Target, a 2'-5' RNA ligase family protein from Haloglomus: MPAYSLNVPVPSDVARLAAGLATECLTAEPREHHTMVLKRLGEAEDYRRLIGEVRDLLEGTGPIPARVEGVDTFEAPPSGQAPVAYLDVHSPGLMAVHEACCDIVDPFGQVLEGDEYEPHVTIARGGDAGQLRGRDAGPIDWEIERIDVWDAYHENVVESISLT

Starting design, a 71-residue minibinder: GPKYSPKDPLFVKKFYEKWRELKAQMEKMGIELTKKEEKELKKEMVKMMYRGNEEARKRFEKKVEEVIARR

The site centers on a mostly nonpolar target surface formed by P92, G93, M95, A96, V97 and A100. Target L57, T61 and P65 lie on one flank, and the acidic D72, D88, E99, D103, D115 and E118 line other edges. The binder meets it mainly with an N-terminal loop and the first two of its three helices.

Every structure and binding effect described here is calculated, not measured. Each mutant is made from the best design so far and compared with it.

## Mutant 1

Q: What does K7->D/V46->A do to the binder?

A: It is predicted to be severely damaging, and no reliable pose emerges. Binder K7, in the loop, normally hydrogen-bonds to the backbone of target D56, while V46 in helix 2 rests on target P92, M95 and A96. Aspartate may be repelled by target D56 and E59, and alanine may leave a hollow.

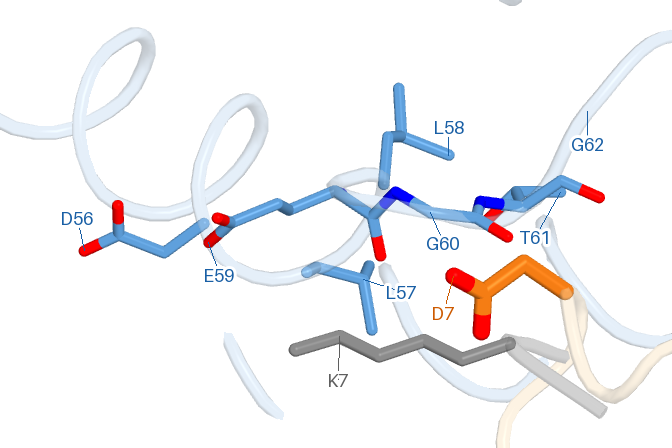
K7->D overlaid on the earlier pose near target D56, L57 and E59, with the old side chain gray, the new orange and the target blue. Each close-up shows one of several predicted models, with close polar atoms joined by dashes; the text counts only contacts that most of the models share.

## Mutant 2

Q: How does F15->D/K47->P fare?

A: The calculation strongly disfavors it and cannot place the binder confidently. The mutations remove the ring of binder F15 from target P92 and the charge that K47 pairs with target D115. Proline may also distort helix 2.

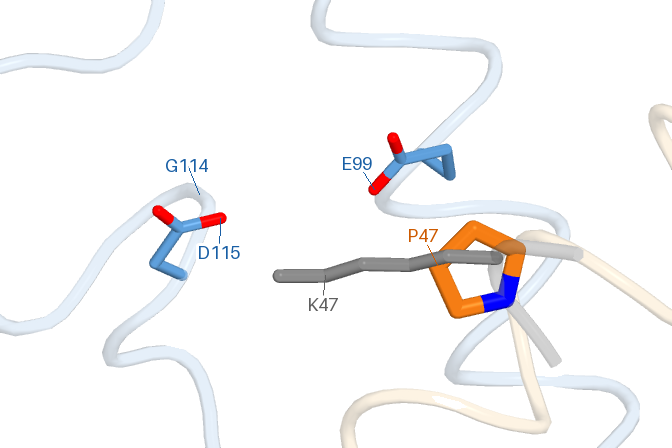
K47->P overlaid on the earlier pose near target E99 and D115.

## Mutant 3

Q: What follows from K39->F/R59->L?

A: It is predicted to be highly damaging, with the pose left uncertain. Binder K39 in helix 2 forms salt bridges with target D72, D88 and E118, as R59 in helix 3 does with target D115. Neither nonpolar replacement can pair with an acid, though their separate costs are unknown.

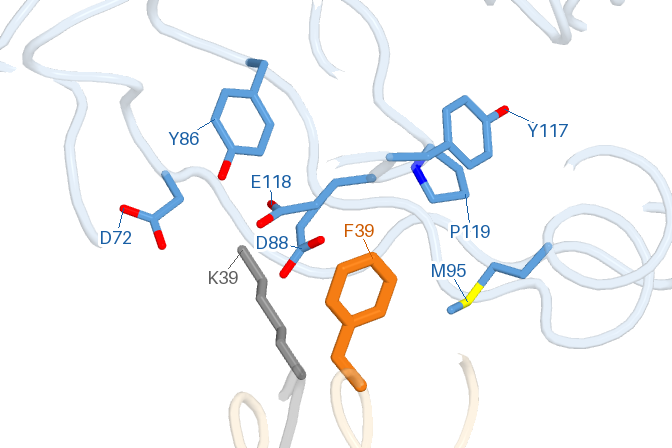
K39->F among target D72, D88 and E118.

## Mutant 4

Q: What is the effect of R51->K/R59->A?

A: It is disfavored by the calculation. Binder R51 in helix 2 bridges target E99 and D103, but lysine holds neither, perhaps for want of arginine's reach and broad charged tip. Binder A59 also lets go of target D115, while K7 picks up target L58.

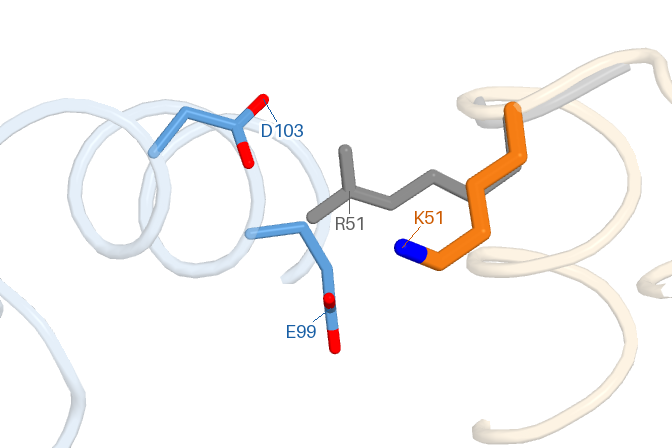
R51->K beside target E99 and D103.

## Mutant 5

Q: How does the binder respond to P6->L/V46->T?

A: The pair is predicted to be very damaging. In the binder loop, L6 keeps proline's contacts with target A96 and V97 and trades A100 for L57, while neighboring K7 loses target D56 and L57. Binder T46 slips off target P92, and its hydroxyl may suit this nonpolar patch poorly. A new salt bridge from binder K35 to target D72 does not compensate.

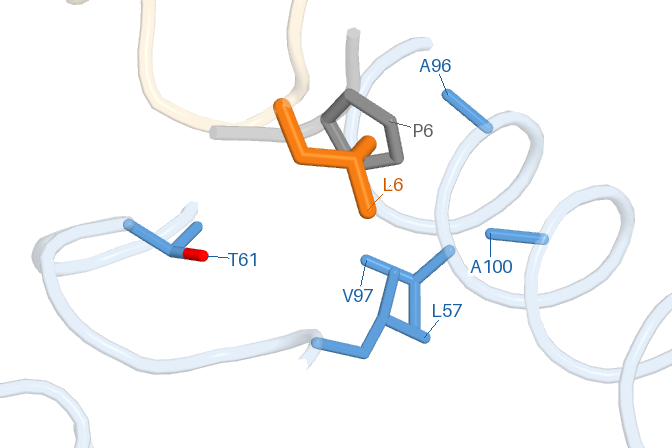
P6->L near target L57, A96, V97 and A100.

## Mutant 6

Q: What happens with F15->E/Y50->F?

A: The calculation heavily disfavors it and finds no dependable binding arrangement. An acid again replaces the binder ring on target P92. Binder Y50 in helix 2 lies against target E99 and A100 and hydrogen-bonds to D103, a bond phenylalanine cannot make. Either loss could be responsible.

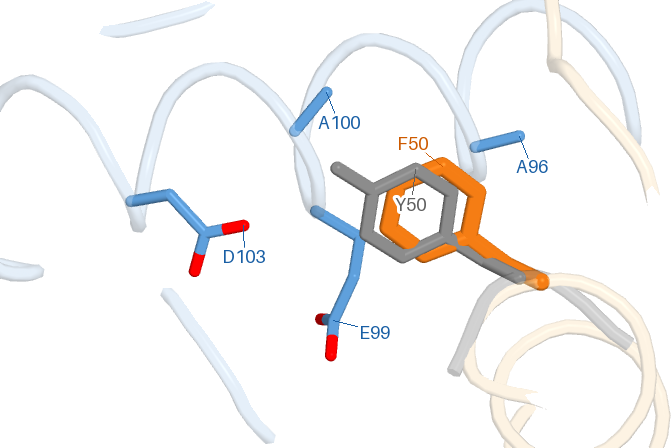
Y50->F near target E99, A100 and D103.

## Mutant 7

Q: How does F11->L/V46->L compare?

A: It is predicted to be severely damaging, and the binder's placement becomes doubtful. Binder F11 in helix 1 and V46 both lean on target A96. Leucine keeps both positions hydrophobic, so shape probably matters: it lacks the flat face of phenylalanine and is bulkier than valine.

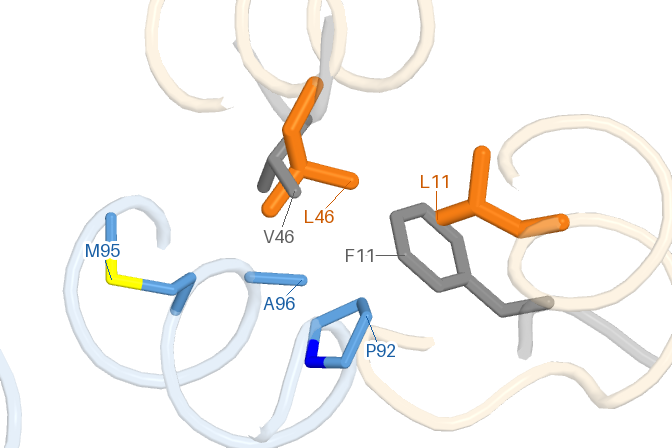
V46->L and F11->L at target P92, M95 and A96.

## Mutant 8

Q: What comes of K7->F/R51->Y?

A: It is strongly disfavored by the calculation. Binder F7 touches target T61 in place of D56, L57 and E59. Binder Y51 hydrogen-bonds to target E99 but cannot form salt bridges, and R59 loses target D115. Aromatic rings seem poor substitutes for positive charges along these acidic edges.

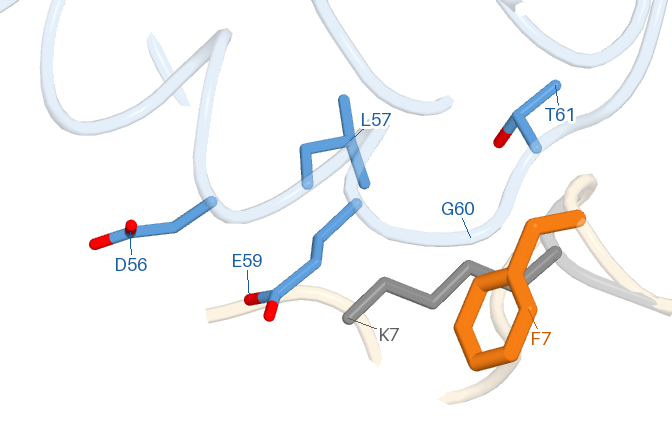
K7->F near target D56, L57, E59 and T61.

## Mutant 9

Q: Where does K42->Y/R51->L leave the design?

A: It is predicted to be highly damaging. Binder K42 in helix 2 only grazes target H90, whereas tyrosine settles against target P92 and M95, and binder K35 gains target D72. However, binder L51 abandons target E99 and D103, which may outweigh the added packing.

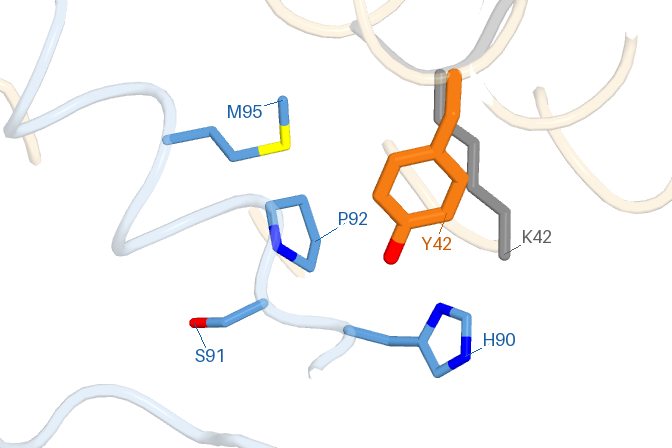
K42->Y near target H90, P92 and M95.

## Mutant 10

Q: What does K43->Q/R59->K bring?

A: The calculation disfavors it by a wide margin. Binder Q43 in helix 2 stays on target M95, but its backbone hydrogen bond moves from target D115 to G114, and the neutral amide forfeits the salt bridge to target E118. Binder K59, though still positive, does not hold target D115.

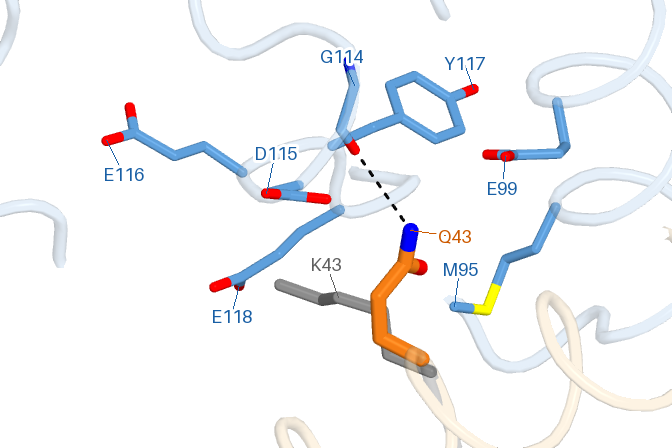
K43->Q among target M95, G114, D115 and E118.

## Mutant 11

Q: What is the outcome of L10->N/V12->D?

A: It is predicted to be advantageous and becomes the best design so far. Binder D12 in helix 1 keeps valine's contact with target P65, adds P92 and hydrogen-bonds to the backbone of G93. A short carboxylate is well suited to accepting a bond from a backbone NH. This plausibly explains the gain, since binder loop position 10 has no lasting target contact before or after, but neither mutation is tested alone. Elsewhere, binder K7 gains target T61, binder K35 pairs with target D72, and binder P6 loses target A100.

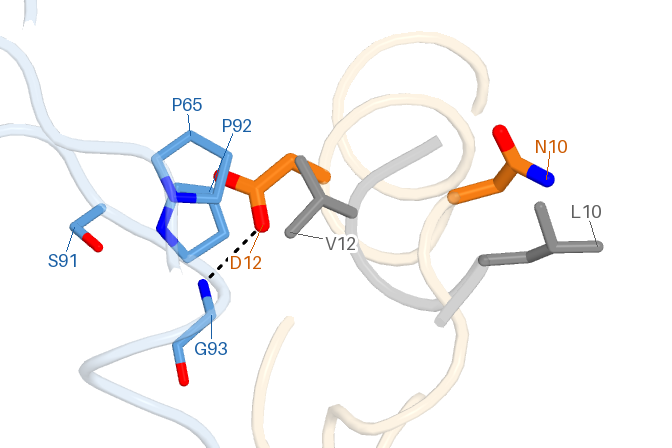
V12->D and L10->N with target P65, P92 and G93.

## Mutant 12

Q: With N10 and D12 in the binder, how does K47->R/R51->K fare?

A: The exchange is disfavored by the calculation. Binder R47 still lies against target E99 but loses the salt bridge to D115. Binder K51 retains target D103 and gives up E99. Net charge is unchanged, so the placement of each charge appears to matter.

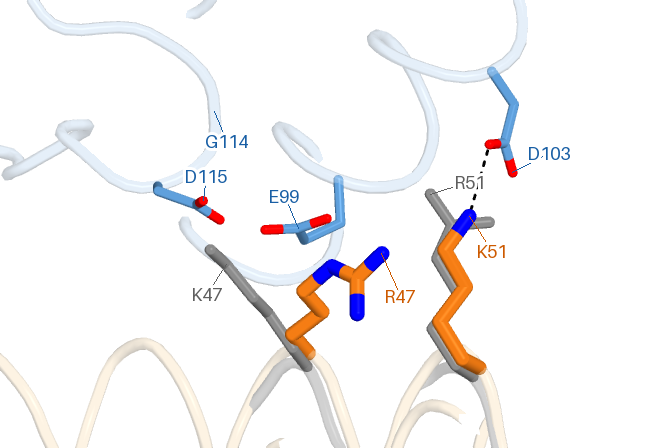
K47->R and R51->K near target E99, D103 and D115.

## Mutant 13

Q: What does P6->D/D12->E do?

A: It is predicted to be damaging. Binder E12 preserves the aspartate's contacts, including the bond to target G93. Binder D6 leaves target A96 and V97 and merely brushes T61, so a charge facing that nonpolar surface is the likelier cause.

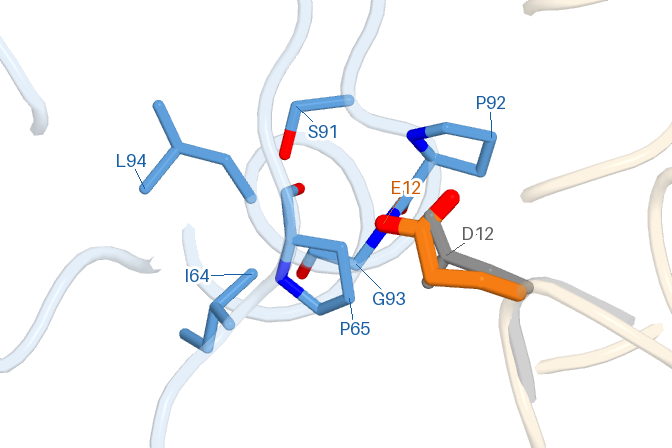
D12->E beside target P65, P92 and G93.

## Mutant 14

Q: How does F11->L/R59->A turn out?

A: The calculation strongly disfavors it. Binder F11 now spans target P92, G93 and A96, and the smaller leucine falls short of A96. Binder A59 drops the salt bridge to target D115. This mutant alone cannot separate the two losses.

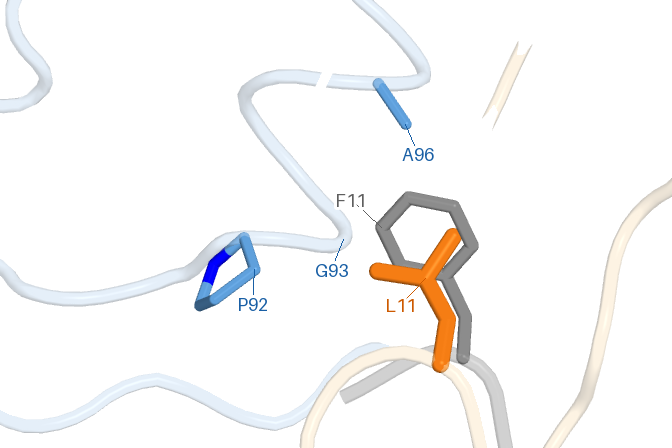
F11->L over target P92, G93 and A96.

## Mutant 15

Q: What about P2->A/R59->A?

A: It is predicted to be tolerated, with no clear change, and is not carried forward. Binder position 2, in the loop, stays clear of the target, while A59 again gives up target D115. That salt bridge therefore looks dispensable, which points to F11->L as the main problem in mutant 14.

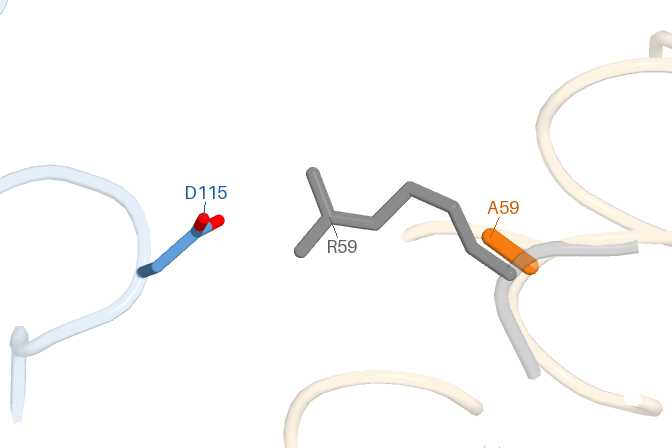
R59->A near target D115.

## Mutant 16

Q: What results from P6->I/K58->E?

A: It is favored by the calculation and becomes the best design so far. Binder I6 keeps target A96 and V97 and extends to L57, plausibly filling this nonpolar corner better than proline. Leucine reaches the same residues in mutant 5, so these contacts alone guarantee nothing; the difference may lie in side-chain shape or the accompanying mutations. Binder position 58 in helix 3 makes no persistent target contact either way, and its share of the gain is unknown.

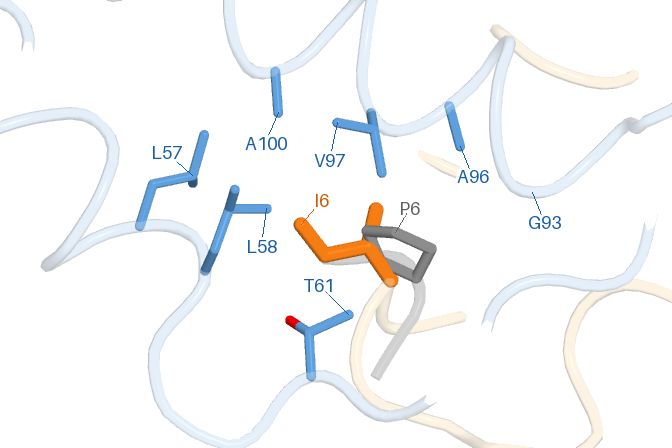
P6->I among target L57, A96 and V97.

## Mutant 17

Q: With I6 and E58 added to the binder, what does F11->M/K47->H do?

A: It is predicted to be very damaging. Binder M11 only skims target G93, losing P92 and A96, and neighboring D12 loses its hydrogen bond to target G93. Binder H47 hydrogen-bonds to target E99 but, being shorter and mostly neutral, makes no salt bridge to D115. A close approach between binder E44 and target D115, both negative, also disappears, yet this does not rescue the mutant.

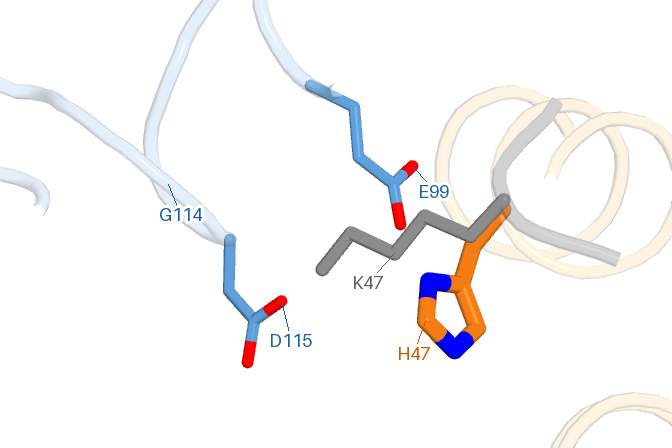
K47->H near target E99 and D115.

## Mutant 18

Q: How does Y16->R/K39->D perform?

A: It is disfavored by the calculation. Binder R16 in helix 1 loses the tyrosine's contact with target P92, although F15 gains target H90. Binder D39 surrenders the salt bridges to target D72, D88 and E118 and a hydrogen bond to Y86, and probably repels nearby target E118.

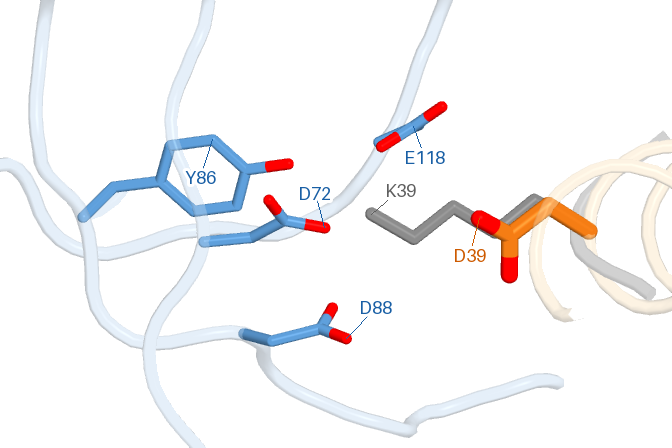
K39->D among target D72, Y86, D88 and E118.

## Mutant 19

Q: What is the effect of Y16->I/R51->D?

A: It is predicted to be severely damaging. Binder I16 also misses target P92, and F15 again picks up target H90. Binder D51 loses target E99 and D103, as expected when an acid replaces an arginine paired with acids.

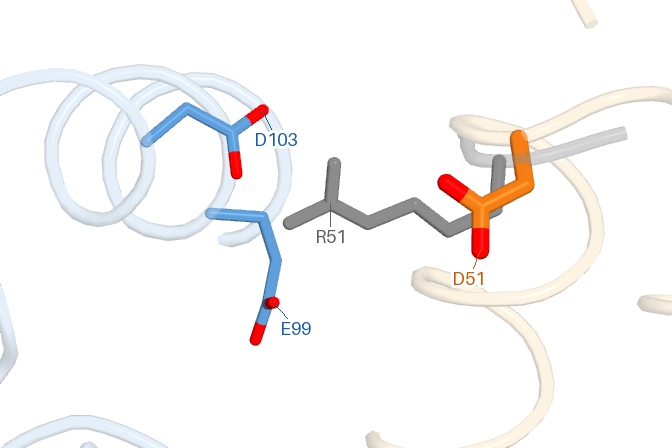
R51->D near target E99 and D103.

## What the target wants

The best design overall is mutant 16, which carries P6->I/L10->N/V12->D/K58->E. The calculation favors it strongly over the starting design and models its interface with confidence.

Final sequence: GPKYSIKDPNFDKKFYEKWRELKAQMEKMGIELTKKEEKELKKEMVKMMYRGNEEARERFEKKVEEVIARR

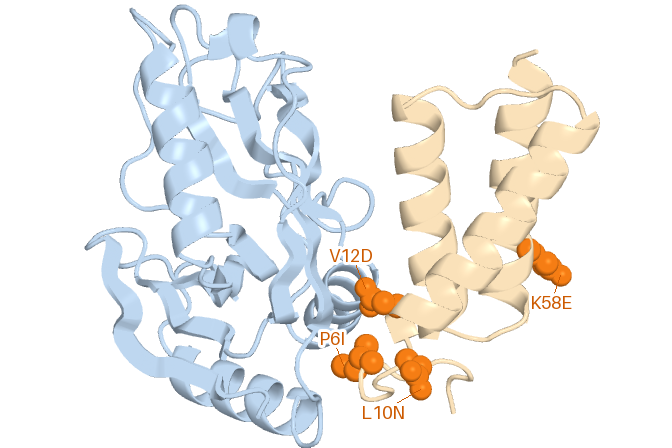
The final complex, with the target pale blue, the binder pale orange and side chains that differ from the start as orange spheres.

The predictions favor close nonpolar packing at the center. Binder F11 and V46 cover the target surface from P92 to A96, the rings of binder F15 and Y16 meet target P92, and binder I6 reaches target L57, A96 and V97. Beside this core, they favor a hydrogen-bond acceptor at binder position 12, aspartate in the best design, for the backbone of target G93.

Along the acidic rim, they favor positive side chains on helix 2: binder K35 and K39 toward target D72 and its neighbors, K43 toward target E118, K47 toward target D115, and R51 across target E99 and D103. Binder Y50 adds a hydrogen bond to target D103, and binder K7 contacts the target loop from E59 to T61. Binder P2 and R59 appear dispensable.

Because mutations come in pairs, individual preferences remain inferences. Still, the predictions argue against acids at binder positions 6, 7, 15, 39 and 51, against removing the rings at 11, 15 and 16, and against neutralizing K39, K43, K47 or R51. Even conservative replacements of F11, V46 or R51 occur only in disfavored mutants, suggesting that this target asks for the right shape as well as the right chemistry.